# Designing a minibinder for a Methylobacterium aquaticum DUF3617 family protein

The target is a DUF3617 family protein from Methylobacterium aquaticum.

Target sequence: MIAALALMTTPVLAADPGFVGTWASSSKACKANPNVTGNAAFVIDRAAMYGNEWQCEIKNTVLTGEGGWRVGLACASEGDEYKRRVVWRLVGEKLHQVEGGKIATFTRCAMGDYRGHPKG

Starting binder: NKEDEEEAKRIIKKLRETLKRIIEKYKKSDKNEETTEDSINEANEHLLIAVIDVRALPGVSEEQKQEAISILKSLFGGAKEEIKELEKQ

Structure prediction before any mutation:
């Protein structure tokens, strides 16, 4: 009996947090050419948040009791370095971001839409 | 629907209790310009989270959502006024 329980305890890789994905302000922005400045898609993965000509490292993530995240970001853009602190809250397919007393709402982009987004 | 209307009430109750905790924490602080601003900013963050959650309720009419959001904003306004009054003491 104990040996059978030991055989069932294999390591399981953690699933990605819900904020992982490709995001944009609208479905139109999901398909926009990211080399045209402004309203283009950006990516959040486990370690970073980035778009055209900017990137942020995720320095810390605290799960809130509301099914959201308080996130510290170390960012770089055009040679400047700065810090951001955001709250992310996922509701359905929308990622809401609270920063600086404002709410920004992003929609999830489809996988096909993201394939045209340049890296770096 | 009634389940989502009850959830709106829970969101309001939770903000009220969170704001009370922020005020109690502020009462134990140095009550200077920095701690006052920090406490108001923390309260505002929780207000905005509550607004997001109310807006996301599918079974609540737009009119009911605006009523709930008005209540949330009033709670925040009262907490902000209380923090500023405590700063003057």
């Amino acid at each position: 009996m104990i040996a059978a329980l030991a055989l069932m305890t294999t390591p399981v890789l953690a699933a990605d947090p819900g904020f992982v994905g490709t995001w944009a302000s609208s479905s139109k922005a999901c398909k926009a050419n990211p080399n045209v400045t402004g309203n283009a898609a950006f990516v959040i993965d486990r370690a970073a948040m980035y778009g055209n000509e900017w990137q942020c490292e995720i320095k810390n993530t605290v799960l809130t009791g509301e099914g959201g995240w308080r996130v510290g970001l170390a960012c770089a853009s055009e040679g400047d370095e700065y810090k951001r602190r955001v709250v992310w809250r996922l509701v359905g397919e929308k990622l809401h971001q609270v920063e600086g007393g404002k709410i920004a709402t992003f929609t999830r982009c489809a996988m096909g839409d993201y394939r045209g987004h340049p890296k770096g | 629907n009634k389940e989502d209307e009850e959830e709106a009430k829970r969101i309001i109750k939770k903000l009220r209790e969170t704001l009370k905790r922020i005020i109690e924490k502020y009462k134990k602080s140095d009550k200077n310009e920095e701690t006052t601003e920090d406490s108001i900013n923390e309260a505002n963050e929780h207000l905005l989270i509550a607004v997001i959650d109310v807006r996301a309720l599918p079974g609540v009419s737009e009119e009911q959502k605006q009523e709930a959001i008005s209540i949330l904003k009033s709670l925040f306004g009262g907490a902000k006024e209380e923090i500023k009054e405590l700063e003057k003491q």

All structures and outcomes here are computed predictions, and none has been tested in the laboratory.

## Helix 2 and the target's strands

The binder mutation Asp53Lys is expected to hurt badly. Asp53, on helix 2, forms a salt bridge with the target's Arg89, although it also lies near the like-charged Glu66. With lysine, the binder has no reliable docked position, probably because attraction to Arg89 turns into repulsion.

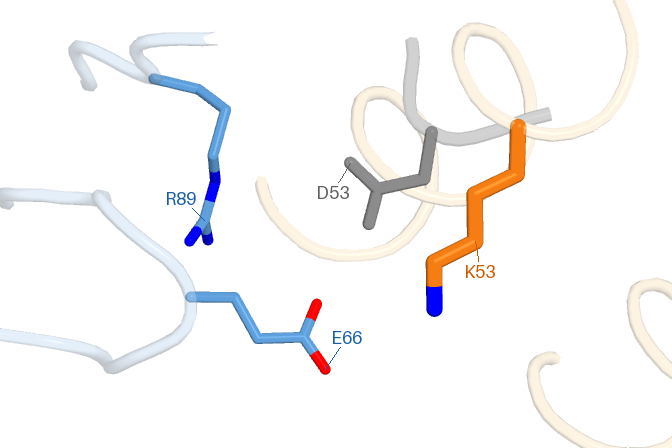
Asp53Lys beside target Glu66 and Arg89, with the old side chain gray, the new one orange and target residues blue. Throughout, dashed lines are the polar contacts of just the one model drawn; some don't hold up in repeat predictions, and the text doesn't count them.

Combining His46Phe with Asp53Thr is also predicted to hurt severely, leaving the placement uncertain. His46 only grazes the target's Arg70, so losing the Arg89 salt bridge is the likelier cause, but the mutations are not tested separately.

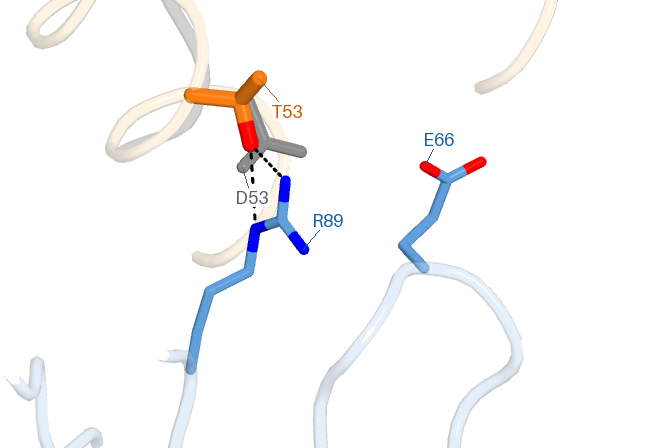
Asp53Thr with target Glu66 and Arg89.

Glu45Met together with Asp53Trp should likewise hurt greatly. In the starting design, Glu45 pairs with target Arg70 and rests against Val87. Both replacements exchange an acid for a hydrophobic group, which cannot balance an arginine's charge, and no convincing complex emerges.

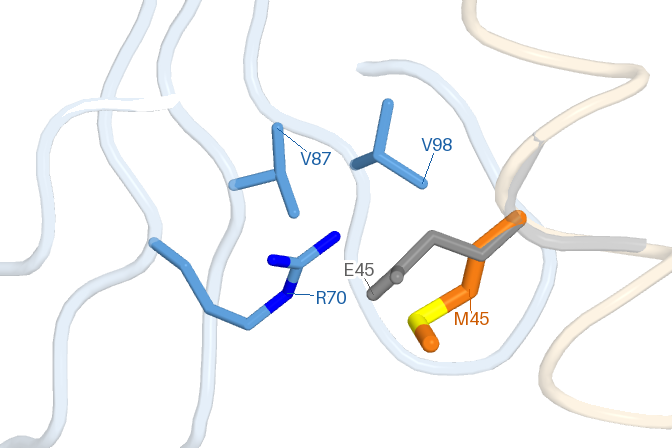
Glu45Met, overlaid on the earlier design's pose, with target Arg70, Val87 and Val98.

Ile52Thr is expected to do serious harm. Ile52 packs against the target's His96 and Ile103, and the mutant cannot be docked with confidence. Threonine keeps the branched shape but is smaller and more polar, so it probably covers this surface poorly.

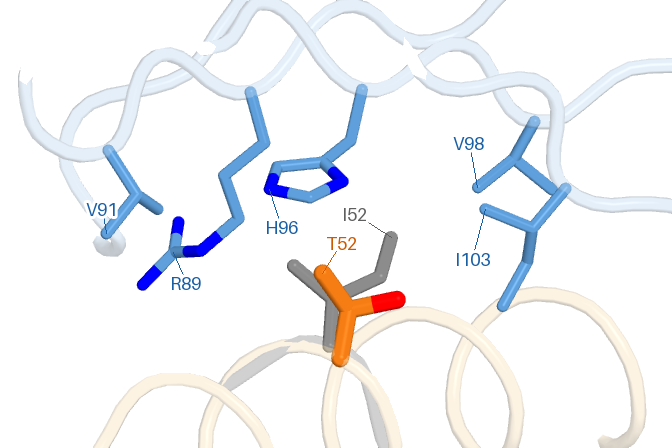
Ile52Thr, overlaid on the earlier design's pose, with target Arg89, Val91, His96, Val98 and Ile103.

## The contacts at Glu66 and Arg70

Lys14Tyr, on helix 1, is predicted to hurt. Lysine lies against the target's Glu66 and forms a salt bridge with it, whereas neutral tyrosine makes no lasting contact. Binder Leu48 also loses touch with target Lys102. Either loss may contribute.

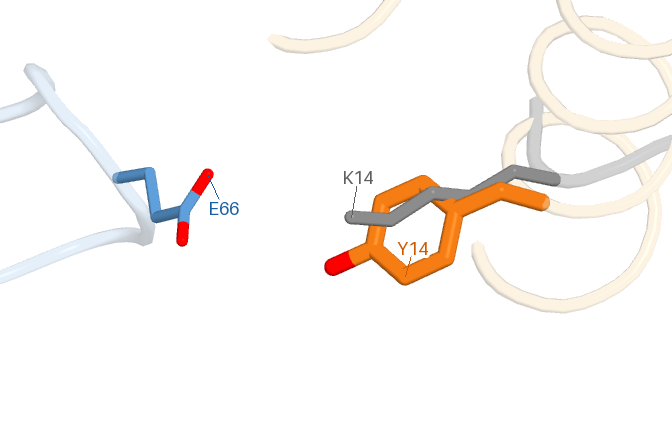
Lys14Tyr with target Glu66.

His46Asp is expected to help, and this mutant becomes the current lead. Where histidine merely brushes target Arg70, aspartate forms a salt bridge, and binder Glu45 now reaches Arg85 as well. Lys14 lets go of Glu66, which suggests that this pairing is dispensable when the arginines are better matched by acids.

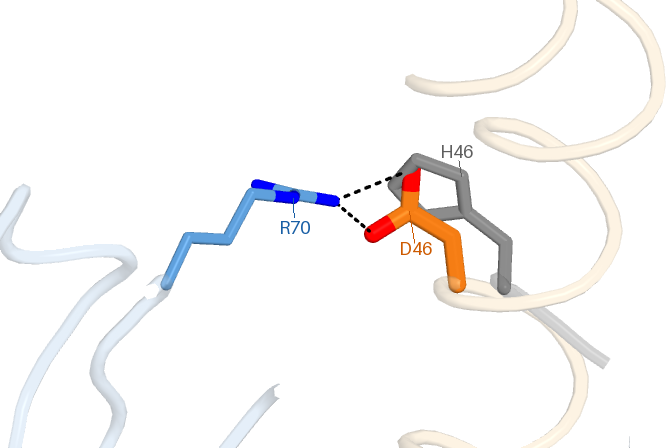
His46Asp with target Arg70.

## The hydrophobic patch and the periphery

Against the current lead, Leu48Trp is predicted to hurt considerably. Leucine lies across target Val98, Gly101, Lys102 and Ile103, while tryptophan retains only Val98 and Ile103. Its large, rigid ring may keep the helix from settling against the strands.

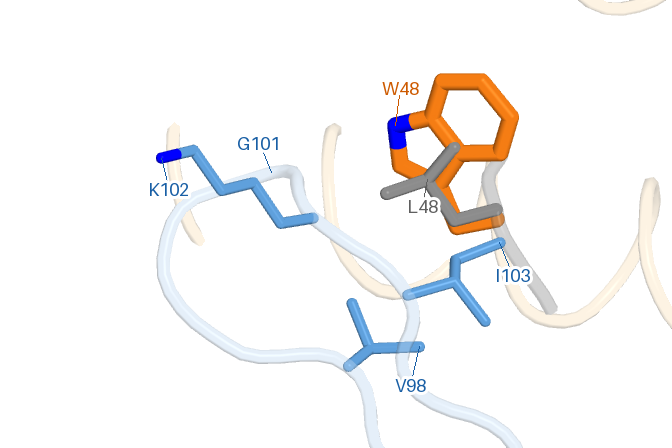
Leu48Trp with target Val98, Gly101, Lys102 and Ile103.

Thr35Val on helix 2, combined with Lys84Glu on helix 3, is expected to hurt a great deal. Neither position holds a steady contact with the target before or after, and binder Ile49 even gains packing against Arg89. The contacts do not explain this result.

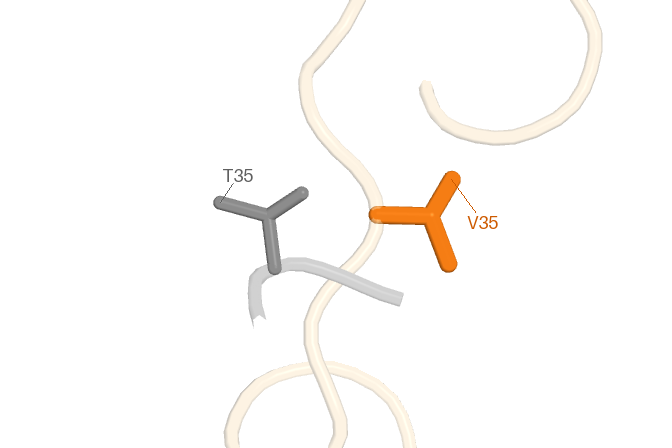
Thr35Val, with no target residue near enough to be drawn.

## Both ends of the helix 2 interface

For Asp53Ile, the prediction is that it hurts severely. The salt bridge to target Arg89 is removed, and the model no longer places the binder reliably. Isoleucine introduces no positive charge, so losing the aspartate appears damaging even without repulsion.

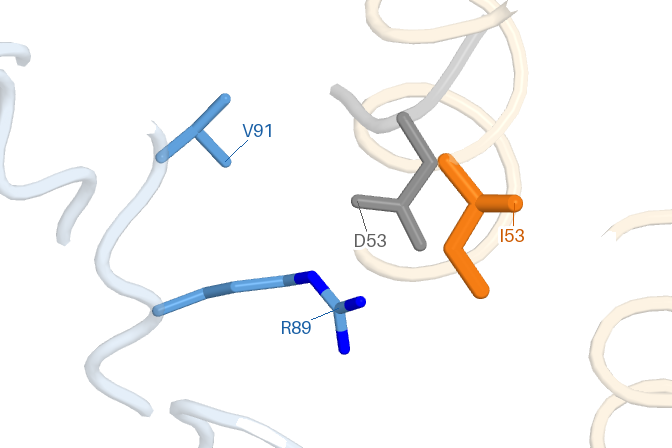
Asp53Ile with target Arg89 and Val91.

The pair Glu42Ala and Ala56Gln is also expected to hurt markedly. Position 42 has no persistent target contact in either form, while Gln56 packs against Val91, which alanine only skims in the current lead. That closer contact does not account for the decline, and neither mutation can be singled out.

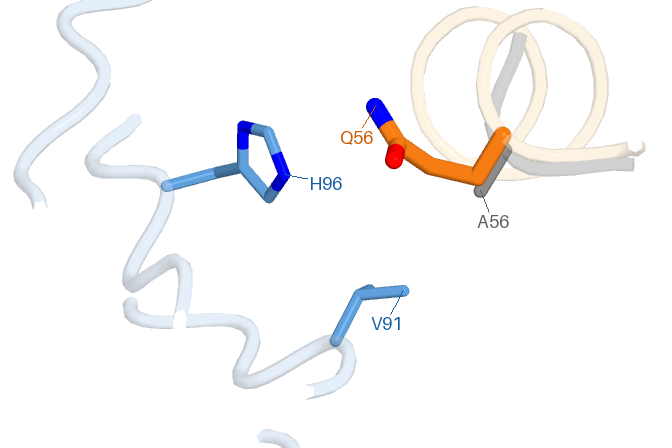
Ala56Gln with target Val91 and His96.

Asn44Asp with Ile52Glu should hurt badly, and gives no dependable binding arrangement. Asn44 has only a glancing contact with target Gly101, whereas Ile52 sits against His96 and Ile103. Burying a charge at 52 is a plausible cause, although this double mutant cannot establish it.

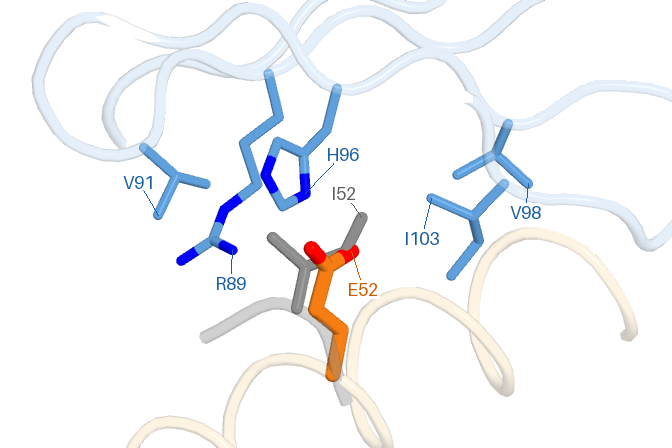
Ile52Glu with target Arg89, Val91, His96, Val98 and Ile103.

Glu45Trp is predicted to do great harm. In the current lead, Glu45 bridges target Arg70 and Arg85 while lying against Val87. Tryptophan offers bulk without the complementary charge, which probably explains why the docking becomes uncertain.

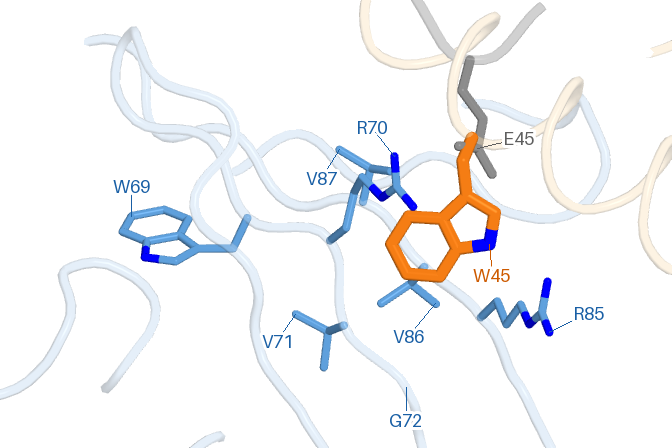
Glu45Trp with the surrounding target residues, including Arg70, Arg85 and Val87.

## The middle of helix 2

Leu48Gly is expected to make little difference, and the current lead is retained. Glycine gives up leucine's packing and only brushes target Val98 and Ile103, but binder Asn44 now packs against Gly101 and Val51 against Ile103. These neighbors seem to compensate. Since glycine also loses the contacts that tryptophan lost, bulk is the better explanation for the Leu48Trp result.

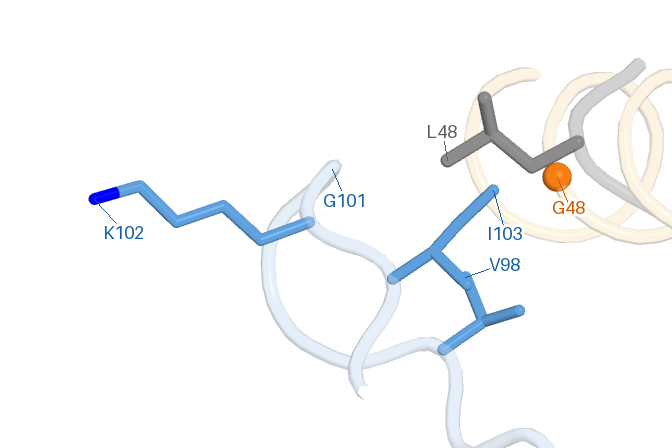
Leu48Gly with target Val98, Gly101, Lys102 and Ile103.

Ile52Leu is predicted to hurt greatly. Leucine matches isoleucine in size and hydrophobicity, yet the packing on target His96 and Ile103 gives way to an unreliable placement. Together with the threonine mutant, this suggests that the site depends on shape as well as nonpolar character.

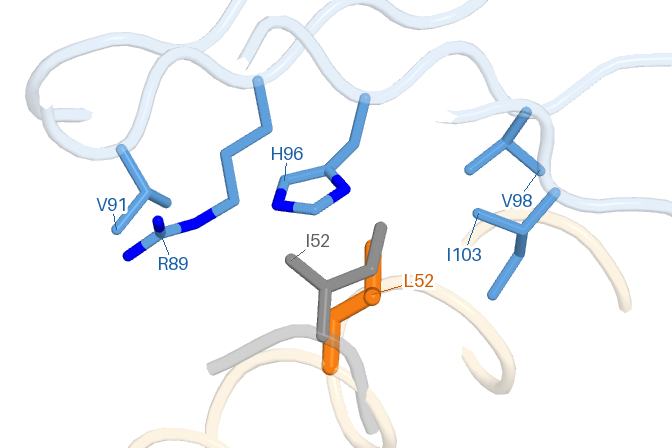
Ile52Leu with target Arg89, Val91, His96, Val98 and Ile103.

Ile49Val should help, and it is carried into the current lead. Isoleucine presses on target Val87, whereas valine, one carbon smaller, lightly touches Val87, Arg89 and Val98. The trimmed side chain may let the helix sit more comfortably, though the contacts alone do not show why.

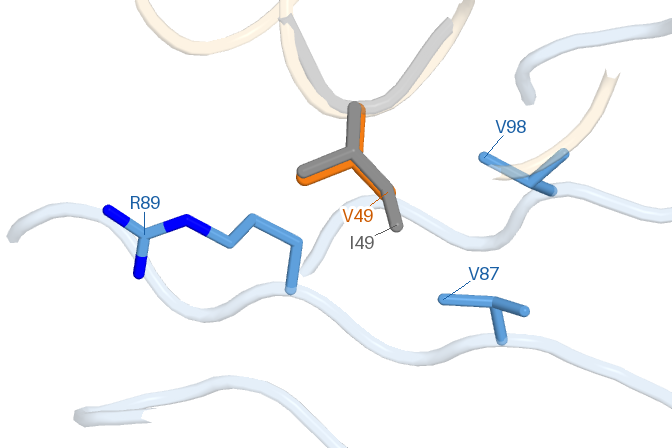
Ile49Val with target Val87, Arg89 and Val98.

## The rim around Arg85, Gly101 and Ile103

Together, Glu42Thr and Asn44Glu are expected to help, and both join the current lead. Glu42 only grazes target Arg70, but Thr42 hydrogen-bonds to Arg85. Glu44 packs against Gly101 more fully than asparagine does, and binder Asp38 gains a salt bridge to Arg85. The extra polar contacts plausibly anchor this end of the helix, but the credit belongs to the pair.

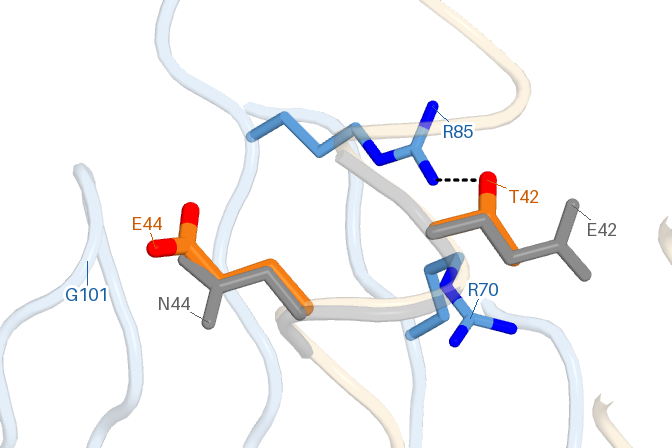
Glu42Thr and Asn44Glu with target Arg70, Arg85 and Gly101.

Arg55Tyr is predicted to hurt substantially. Arginine just reaches target Ile103, and tyrosine holds no steady contact. Elsewhere, binder Ala56, Phe76 and Glu82 gain packing on Val91, Gly101 and Ile103 respectively, while Ile52 loses Arg89. Such scattered changes suggest that the binder shifts into a less favorable position.

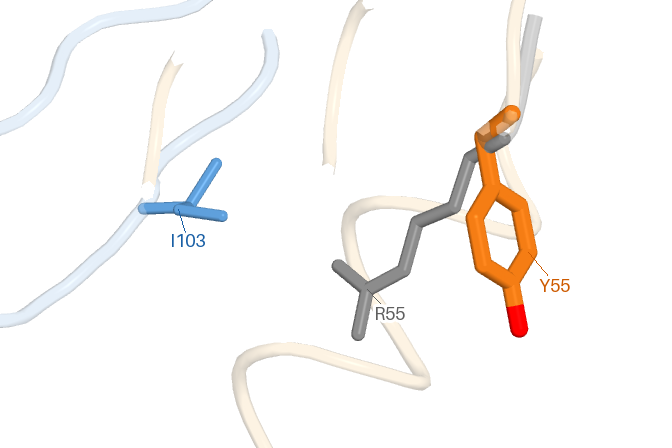
Arg55Tyr with target Ile103.

Glu44Arg is expected neither to help nor to hurt, and Glu44 stays. Packing against target Gly101 fades to a light touch. Tolerance of a reversed charge suggests that this position, facing a loop glycine, has little electrostatic role.

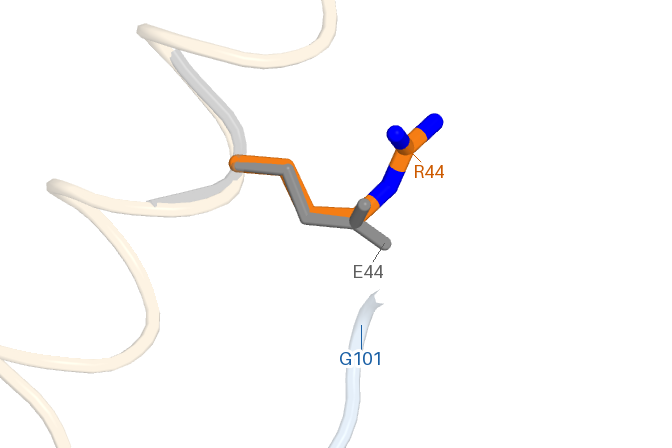
Glu44Arg with target Gly101.

## The binding surface as a whole

The best design carries Glu42Thr, Asn44Glu, His46Asp and Ile49Val. It is predicted to be far better than the starting binder, and its interface is modelled with confidence.

Final binder: NKEDEEEAKRIIKKLRETLKRIIEKYKKSDKNEETTEDSINTAEEDLLVAVIDVRALPGVSEEQKQEAISILKSLFGGAKEEIKELEKQ

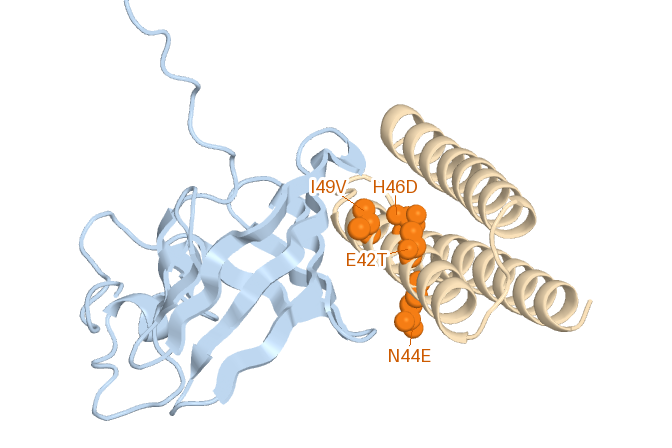
The final complex, with the target pale blue, the binder pale orange and the side chains that differ from the start as orange spheres.

The predictions favor a helix that presents acidic side chains to the target's arginines. Binder Asp53 pairs with Arg89, Glu45 with Arg70 and Arg85, and Asp46 with Arg70, while Asp38 and the hydroxyl of Thr42 further engage Arg85.

Between these charges, the predictions favor aliphatic side chains of modest size. Position 52 prefers isoleucine against target Arg89, His96 and Ile103, and position 49 prefers valine to isoleucine. Leu48 covers Val98, Gly101 and Ile103, although glycine is tolerated there. Position 44 accepts either charge.

The changes to avoid, on these predictions, are removing the acid at 45 or 53, altering the shape or polarity of Ile52, and introducing tryptophan at 48 or tyrosine at 14 or 55.